Designing a minibinder against a bacterial SnoaL-like domain

The site on this bacterial SnoaL-like domain-containing protein posed a mixed chemical problem. Nonpolar side chains from its helices lay among loops rich in proline and glycine, with charged and amide groups scattered around them. A binder had to cover the greasy surface without leaving polar groups stranded from both water and a partner. Every structure and binding outcome described here was computed, not measured.

Target sequence: MQTAKTPAQLASFVSPQMVKEKRRDDWLALFAEDGVVQDPVGPSPFDPSGQGHRGKAAIAGFYDNIISKGGDFDFTIHASYPCGDECANVWVGRTTGPDGTVNETPMVTIYKVDSAGKILSLRAFWDFSRLLERMGN

Starting binder sequence: SFLITFLNIFANNLIQGNLSLAEMVDFDKLEKKLKKYLGSPKSNKKANRRVLKAFEEALKAIKERLKTADPEYRKKLERAKKGVKRLIAALKAH

Predicted structure:
Amino acid sequence: MQTAKTPAQLASFVSPQMVKEKRRDDWLALFAEDGVVQDPVGPSPFDPSGQGHRGKAAIAGFYDNIISKGGDFDFTIHASYPCGDECANVWVGRTTGPDGTVNETPMVTIYKVDSAGKILSLRAFWDFSRLLERMGN
Amino acid sequence: SFLITFLNIFANNLIQGNLSLAEMVDFDKLEKKLKKYLGSPKSNKKANRRVLKAFEEALKAIKERLKTADPEYRKKLERAKKGVKRLIAALKAH
């Protein structure tokens, strides 16, 4: 794992690592109290209004109802672009189900942090329609 | 397949009152895919029972919400209820 150049890049590396290690409370601690998660960005079945999971209670709900239900998680970061208090990553998330089947989701994520390095915004861009196609749609 | 993982997420969204997945999925195709998985050597009995229990909880949550639903929300809940009952029946048959 490459050494992070900025607090935003560090947050962007640590965040998926906490998910991989199933470290719920450590993952939640990465966020500012008024942090927002959009995953995916825009209106979607995981966020019908598209307004995001706002505040730690809503972010914890996203973890408990979606992340923790996703099976074993691993990831590969292909490129990482720290810019001031933000960082954009091109990466793939991999979930392994109980039957050993791996589902890969290519993503772009953008992290923004506050002056203490806490995540103010996590925006993940990925194609929900591909997920539905795999389920038979 | 990712199917059992997806179904677990789906059931938990329904428990929380989020009907978006139920509105988007094709229950005929999803049920067919589930039956194929359940009859395959990759089927995992422990994971299947967990999903079954989650959908049973989702069904209870849907029935509870039906008690106070306005007409538009009721229509969505009834579609979800019908689809969920089909998935439960498939899981119980195996």
């Amino acid at each position: 794992m490459q050494t992070a150049k900025t607090p935003a890049q560090l947050a962007s590396f640590v965040s998926p690592q906490m998910v991989k290690e199933k470290r719920r409370d450590d993952w939640l601690a990465l966020f500012a109290e008024d942090g927002v998660v959009q995953d995916p960005v825009g209106p979607s079945p995981f966020d019908p209004s598209g307004q995001g999971h706002r505040g730690k209670a809503a972010i914890a709900g996203f973890y408990d109802n979606i992340i923790s239900k996703g099976g074993d998680f691993d990831f590969t970061i292909h490129a990482s672009y720290p810019c001031g208090d933000e960082c954009a990553n091109v990466w793939v998330g991999r979930t392994t189900g109980p039957d050993g089947t791996v589902n890969e989701t290519p993503m772009v994520t953008i992290y923004k942090v506050d002056s203490a390095g806490k995540i103010l915004s996590l925006r993940a861009f990925w194609d929900f329609s591909r997920l539905l196609e795999r389920m038979g749609n | 397949s990712f199917l059992i993982t997806f179904l677990n997420i789906f059931a938990n969204n329904l428990i929380q009152g989020n009907l978006s997945l139920a509105e988007m999925v094709d229950f005929d195709k999803l049920e067919k895919k589930l039956k194929k998985y359940l009859g395959s050597p990759k089927s995992n009995k422990k994971a299947n029972r967990r999903v079954l229990k989650a959908f049973e909880e989702a069904l209870k949550a849907i029935k509870e919400r039906l008690k106070t639903a306005d007409p538009e929300y009721r229509k969505k809940l009834e579609r979800a209820k019908k689809g969920v009952k089909r998935l439960i029946a498939a899981l119980k048959a195996h």

The starting design was a helical minibinder of 94 residues. Its first helix ran past the target's Phe46, Lys69 and Met135, its second lay against target Pro45, and its third approached target Arg134 to Gly136. Each variant was built from the best design so far and compared with it.

1. The S1I variant's engagement with the target likely faded sharply. The binder's Ser1, just ahead of the first helix, had used its backbone to hydrogen bond with target Asp99 and Thr101. With isoleucine there, no reliable bound arrangement emerged, so the new contacts could not be read. A branched, nonpolar side chain may have fitted poorly beside this polar turn. Ser1 stayed.

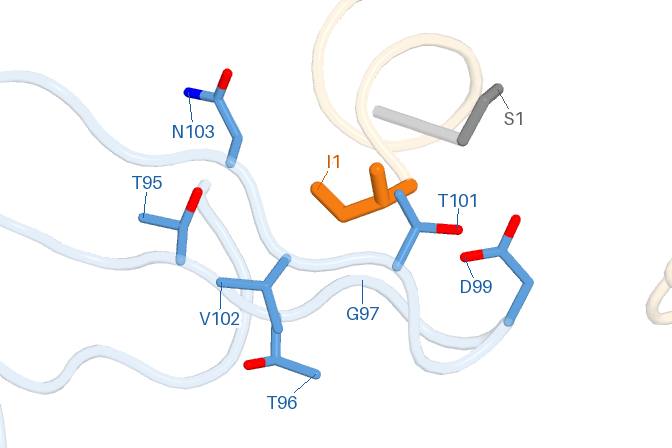
S1I laid onto the earlier design's pose near target Asp99 and Thr101, with the old side chain gray, the new one orange and target residues blue. Dashes in these pictures mark polar contacts in a single prediction; only those that persist from model to model count as bonds in the text.

2. The model suggested that N12S left affinity for the target higher than before. In the binder's first helix, Asn12 had rested against target Lys69, whereas Ser12 formed a hydrogen bond with target Asn65. The shorter side chain probably placed its hydroxyl at a suitable distance from that polar partner. This variant became the best design so far.

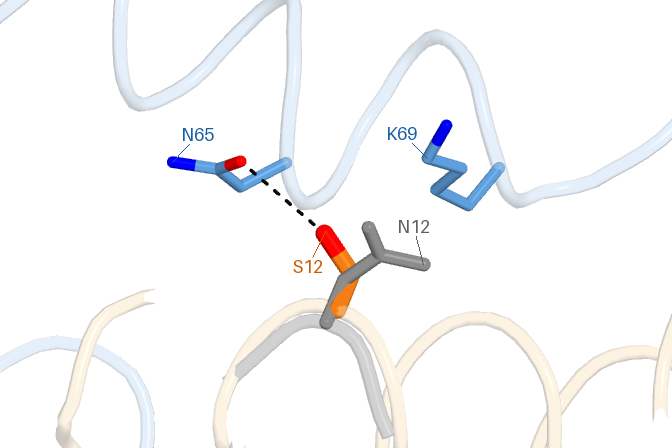
N12S with target Asn65 and Lys69.

3. The N13L/L30I/D70S variant was predicted to outperform the best design so far by a wide margin. In the binder's first helix, Asn13 had only grazed target Pro45 and Ile66, while Leu13 settled against target Phe46 and Ile66. Binder position 30 remained at the fringe of target Met135, and position 70 had no lasting contact either way. Elsewhere, binder Ser12 and Lys29 gained hydrogen bonds to the backbones of target Asn65 and Gly136, respectively, and binder Asn44 met target Pro98. Replacing an amide with a hydrocarbon beside nonpolar residues was the most plausible cause, though no variant isolated it. All three substitutions were carried forward.

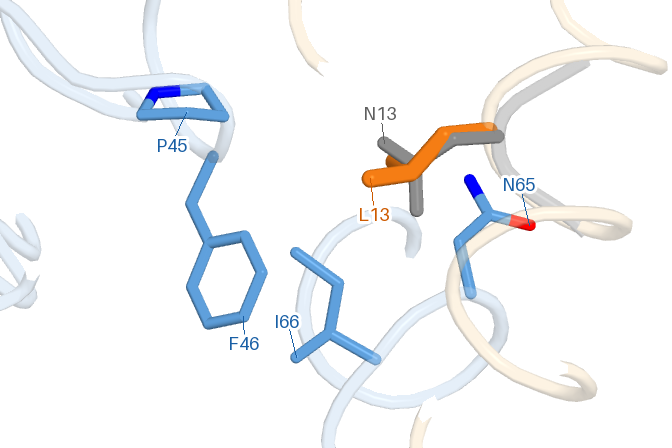
N13L with target Pro45, Phe46, Asn65 and Ile66.

4. The S20M variant's engagement with the target likely remained steady. Ser20, in the binder's second helix, had touched target Pro45, and methionine extended that reach to target Ser44 and Pro48. Covering more of this loop brought no evident return, perhaps because the flexible side chain remained partly exposed. The substitution was not kept.

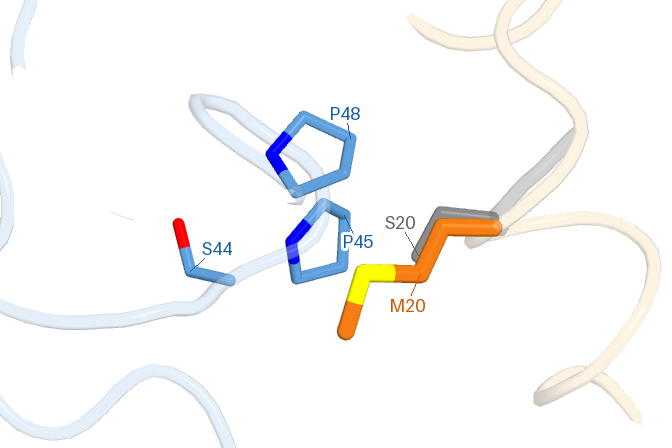
S20M with target Ser44, Pro45 and Pro48.

5. The model suggested that Q16N left affinity where it was. Gln16 of the binder's first helix had leaned on target Asn65, and the shorter asparagine hydrogen bonded to it instead. A surface hydrogen bond largely replaces bonds to water, which may explain the even exchange. Gln16 was retained.

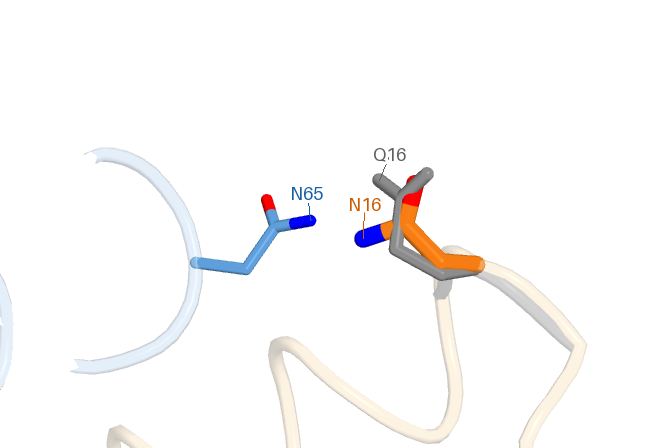
Q16N with target Asn65.

6. The L21V variant's predicted binding fell short of the best design so far. From the binder's second helix, Leu21 had spanned target Pro45 and Phe128. Valine, one carbon smaller, lost the aromatic ring and scarcely reached the proline. This hydrophobic spot appeared to need leucine's length, and Leu21 stayed.

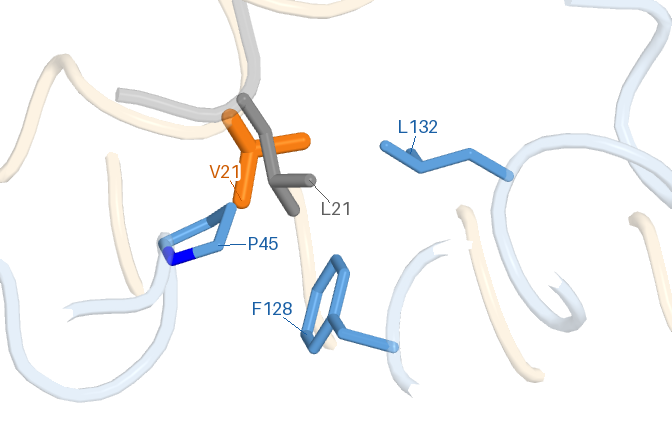
L21V with target Pro45, Phe128 and Leu132.

7. The L3I variant's engagement with the target likely intensified. Both leucine and isoleucine, near the start of the binder's first helix, merely brushed target Met135. Farther away, binder Tyr37 regained a contact with target Asp99 that had been present in the starting design. The local contacts did not explain the gain, although a change in how the binder's helices sat together was possible. L3I was carried forward.

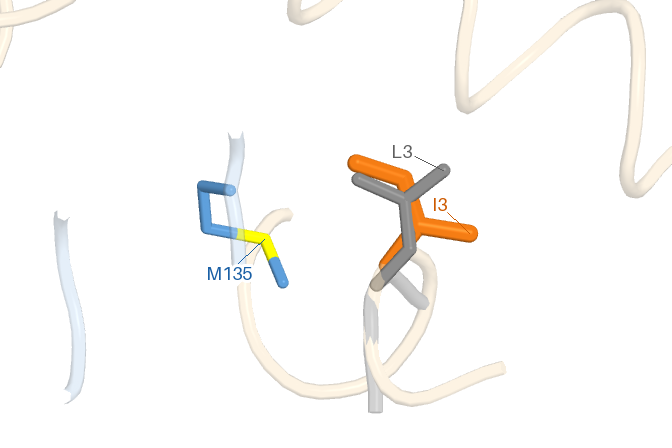
L3I with target Met135.

8. The model suggested that F6Y left affinity essentially unchanged. Tyrosine in the binder's first helix kept Phe6's contacts with target Leu131 and Met135, reached target Arg134 and hydrogen bonded to target Asn103. However, binder Phe2 moved from Leu131 and Met135 toward target Thr95, Thr96 and Gly97, and binder Lys29 lost its bond to target Gly136. The gains and losses may have cancelled, and Phe6 remained.

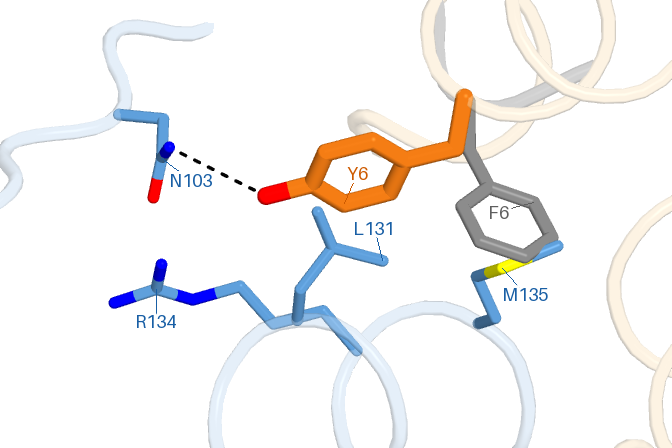
F6Y with target Asn103, Leu131, Arg134 and Met135.

9. The S1Y/N44D/A47P variant was predicted to underperform the best design so far. Binder Tyr1 preserved the backbone hydrogen bonds to target Asp99 and Thr101. In a binder loop, Asn44 had touched target Pro98 and bonded to its backbone, but Asp44 made no persistent contact. Binder Pro47 met Pro98 as alanine had, though proline could have strained the fourth helix. The responsibility could not be divided among the substitutions, and none was kept.

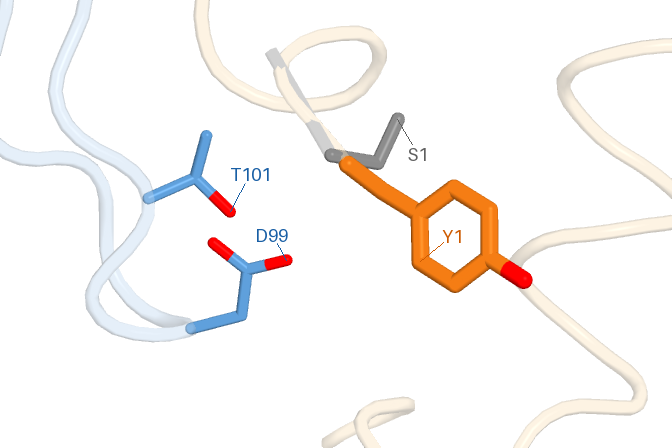
S1Y with target Asp99 and Thr101.

10. The K42G variant's engagement with the target likely held level. This binder loop position had only a glancing contact with target Asp99, whether lysine or glycine occupied it. Removing the positive charge had no apparent cost, suggesting that Lys42 formed no important salt bridge with the aspartate. The design kept Lys42.

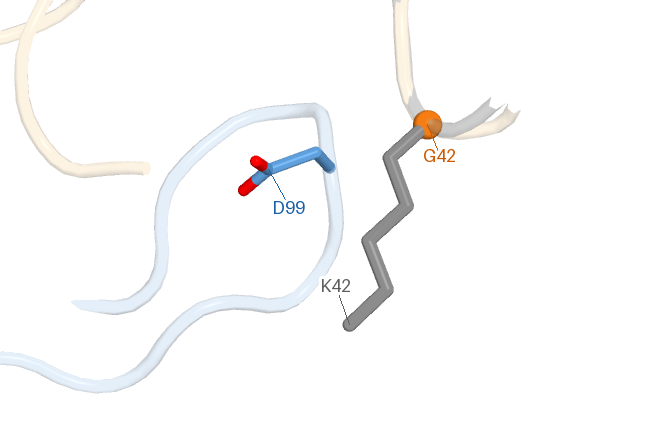
K42G with target Asp99.

11. The model suggested that I3M left affinity lower than before. Like isoleucine, methionine at binder position 3 only skimmed target Met135, so the contacts again offered no explanation. Isoleucine had now fared better than both leucine and methionine, hinting that branching close to the backbone suited the local structure. Ile3 stayed.

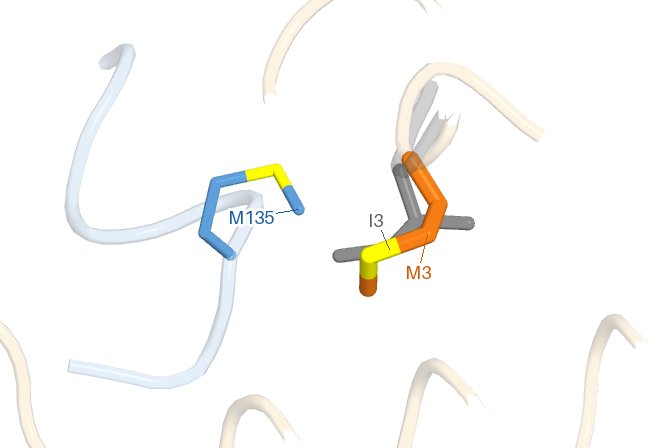
I3M with target Met135.

12. The Y37M variant's predicted binding paralleled that of the best design so far. Methionine in the binder's third helix lay against target Asp99 as tyrosine had, while binder Asn44 lost its hydrogen bond to the backbone of target Pro98. Neither the aromatic ring nor that bond seemed essential. The substitution was set aside.

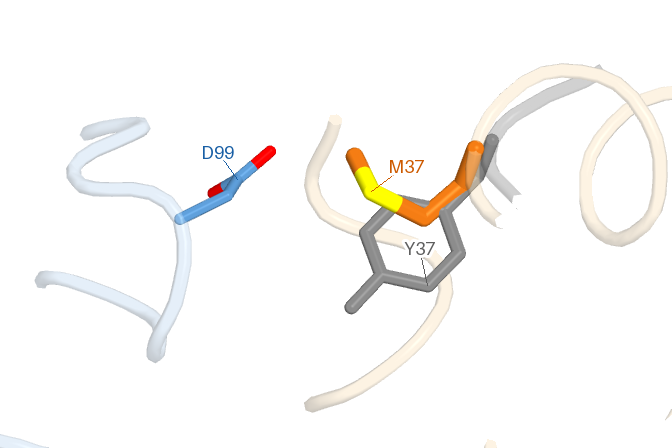
Y37M with target Asp99.

13. The I4V variant's engagement with the target likely stayed much the same. Both residues, in the binder's first helix, touched target Pro98. Valine's smaller nonpolar surface apparently sufficed against the proline ring, in contrast to the same residue at binder position 21. With nothing gained, Ile4 was retained.

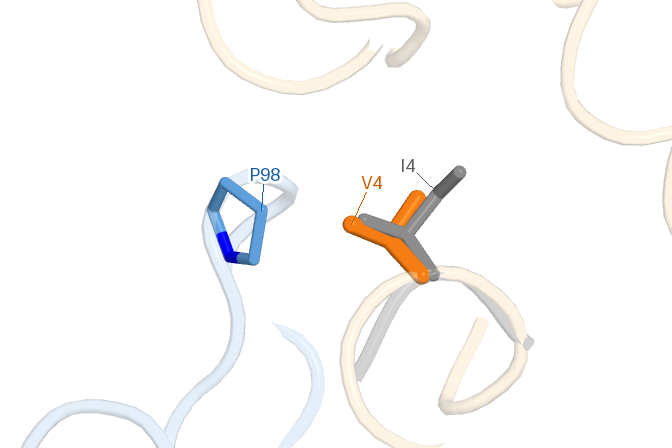
I4V with target Pro98.

14. The model suggested that T5Q/I9W/S12Y, all in the binder's first helix, lowered affinity. Binder position 5 shifted from target Gly70 to Gly97. Binder Trp9 kept isoleucine's contacts with target Phe46 and Lys69, added Ile66, Gly70 and Leu131, and bonded to the Ile66 backbone. Binder Asn8 also gained a bond to the backbone of target Lys69. Against this, binder Tyr12 gave up serine's hold on target Asn65, and binder Met24 lost its bond to target Asn137. The larger side chains together may have nudged the binder out of position despite touching more of the target. None was carried forward.

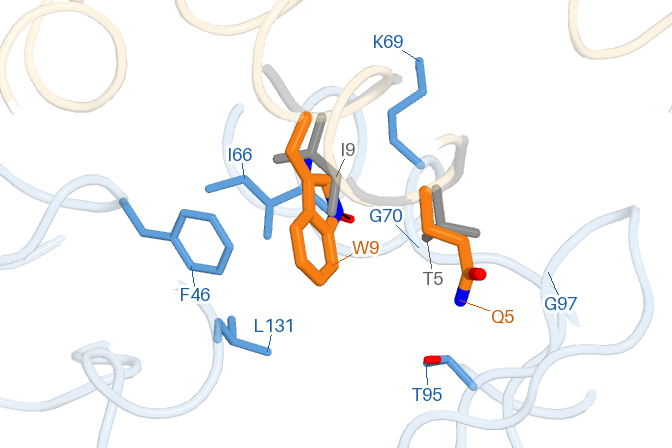
I9W and T5Q with target Phe46, Ile66, Lys69, Gly70, Gly97 and Leu131.

15. The N44D variant was predicted to bind about as well as the best design so far. In its binder loop, Asp44 still touched target Pro98 but lost the hydrogen bond to its backbone, as expected for a carboxylate that cannot donate one. This suggested that the earlier S1Y/N44D/A47P setback arose from the other substitutions or from the combination. Asn44 stayed.

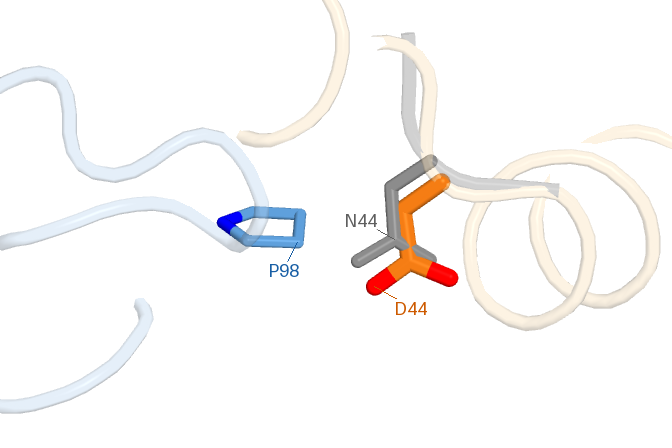
N44D with target Pro98.

16. The F2Q variant's engagement with the target likely remained steady. At the start of the binder's first helix, Phe2 had contacted target Asn103, Leu131 and Met135. Glutamine kept Asn103 and exchanged the nonpolar partners for hydrogen bonds to target Thr101, including its backbone, while binder Ser12 gained a bond to target Asn65. Lying between polar and greasy surfaces, position 2 seemed able to use either. Phe2 was retained.

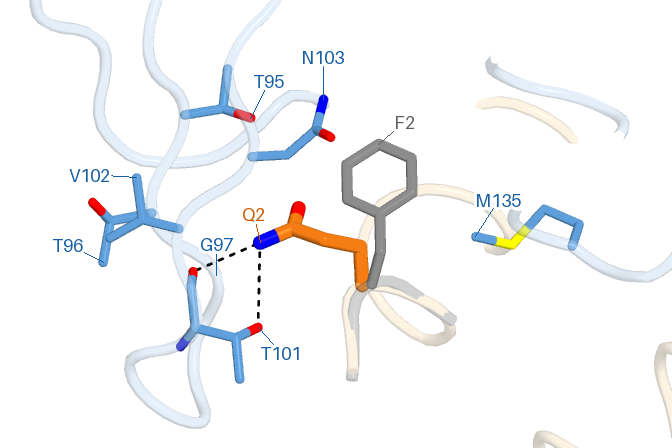
F2Q with target Thr101, Asn103 and Met135.

17. The model suggested that F6W/N8S/A47L left affinity lower than before. Each new binder residue had the same partners as its predecessor: Trp6 met target Leu131 and Met135, Ser8 grazed target Lys69, and Leu47 touched target Pro98. Elsewhere, binder Phe2, Ser12 and Gln16 lost contact with target Leu131, Lys69 and Asn65, respectively. New interactions from binder Ser12, Lys29 and Lys42 apparently did not compensate. Added bulk may have disturbed the first helix's seating, but no single cause was established. The variant was dropped.

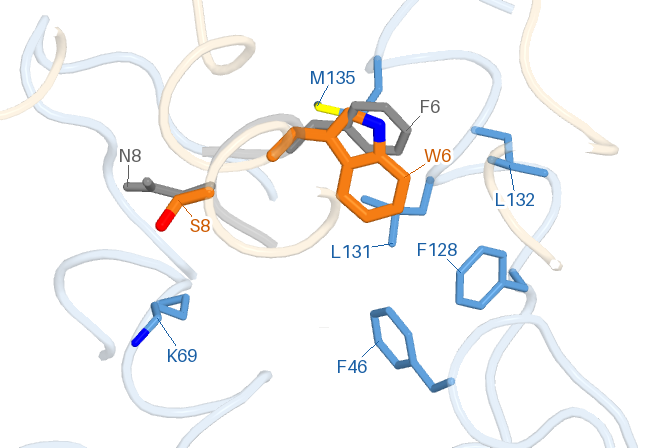
F6W and N8S with target Lys69, Leu131 and Met135.

18. The V25I/K29Y/K33F variant's predicted binding fell far below the best design so far. In the binder's third helix, Lys29 and Lys33 had donated hydrogen bonds to the backbones of target Gly136 and Arg134. Tyr29 made no stable contact, and Phe33 lay against target Met135 and Gly136 without bonding. Binder position 25 remained marginal. Binder Met24 and Asp26 also lost their bonds to target Asn137, and binder Phe2 left target Met135, although binder Ser12 gained a bond to target Asn65. Exposed carbonyls at a helix end suit lysine's positive charge, so this network was a plausible source of the loss. None of the substitutions was kept.

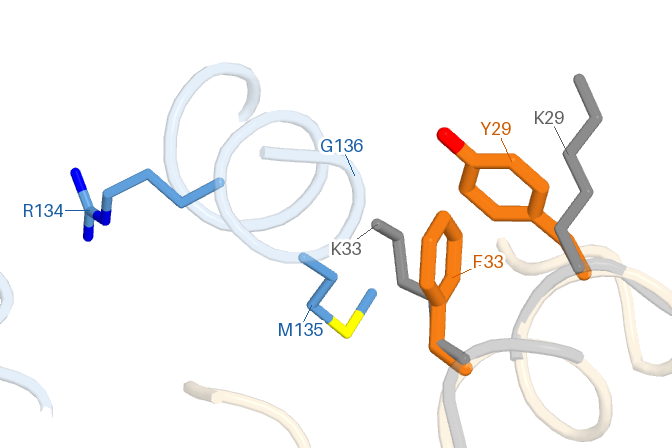
K33F and K29Y with target Arg134, Met135 and Gly136.

19. The S1Y/V25T/D26T variant's engagement with the target likely faded. Binder Tyr1 again kept the backbone bonds to target Asp99 and Thr101. In the loop after the binder's second helix, Thr25 only brushed target Asn137, and Thr26 lost the backbone hydrogen bond that Asp26 had made to it. Binder Lys29, Ile30 and Tyr37 also lost close contact with target Gly136, Met135 and Asp99, respectively. An altered loop may have loosened the following helix, though a cost from Tyr1 could not be excluded. The variant was not adopted.

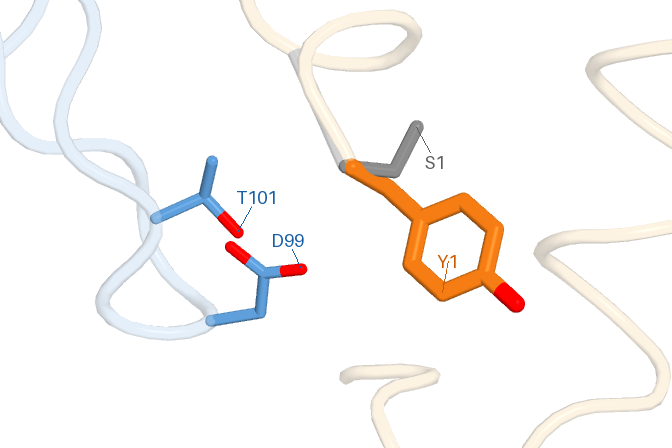
S1Y with target Asp99 and Thr101.

The best design overall was the one reached in variant 7, carrying L3I/N12S/N13L/L30I/D70S. It had a confidently modelled interface and was predicted to bind far better than the starting design.

Final binder sequence: SFIITFLNIFASLLIQGNLSLAEMVDFDKIEKKLKKYLGSPKSNKKANRRVLKAFEEALKAIKERLKTASPEYRKKLERAKKGVKRLIAALKAH

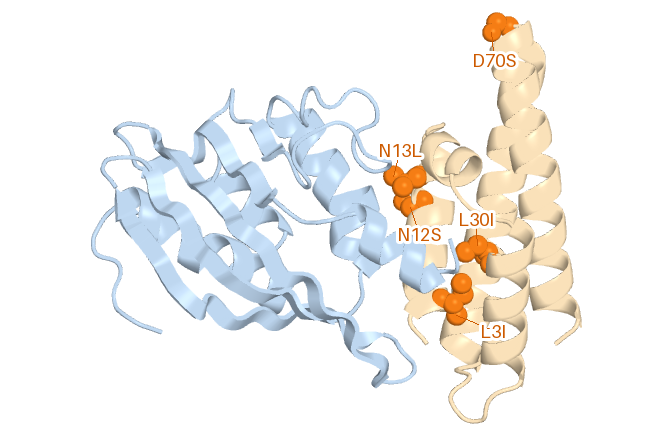
The whole final complex, with the target pale blue, the binder pale orange and the side chains that differ from the start as orange spheres.

For this target, the predictions favored a hydrophobic core of well-fitted side chains. Binder Ile9 and Leu13 covered target Phe46, Ile66 and Lys69, while binder Leu21 and Met24 linked target Pro45 to Phe128 and Leu132. Position 21 preferred leucine's reach to valine's. At binder position 6, phenylalanine or tyrosine served against target Leu131 and Met135. Isoleucine was favored at position 3 despite its minimal contact.

Around that core, the predictions favored serine at binder position 1 beside target Asp99 and Thr101, and serine at position 12 beside target Asn65. They also supported preserving the hydrogen bonds from binder Met24, Asp26, Lys29 and Lys33 to the target's final residues, although that evidence came from combined substitutions. Binder positions 2, 4, 16, 20, 37, 42 and 44 each tolerated the single alternative tried, without benefit.

The predictions argued against isoleucine at binder position 1, methionine at 3 and valine at 21. They also counselled caution with several bulky additions along the first helix and with aromatic replacements for the paired lysines. Touching more target residues did not by itself improve predicted binding.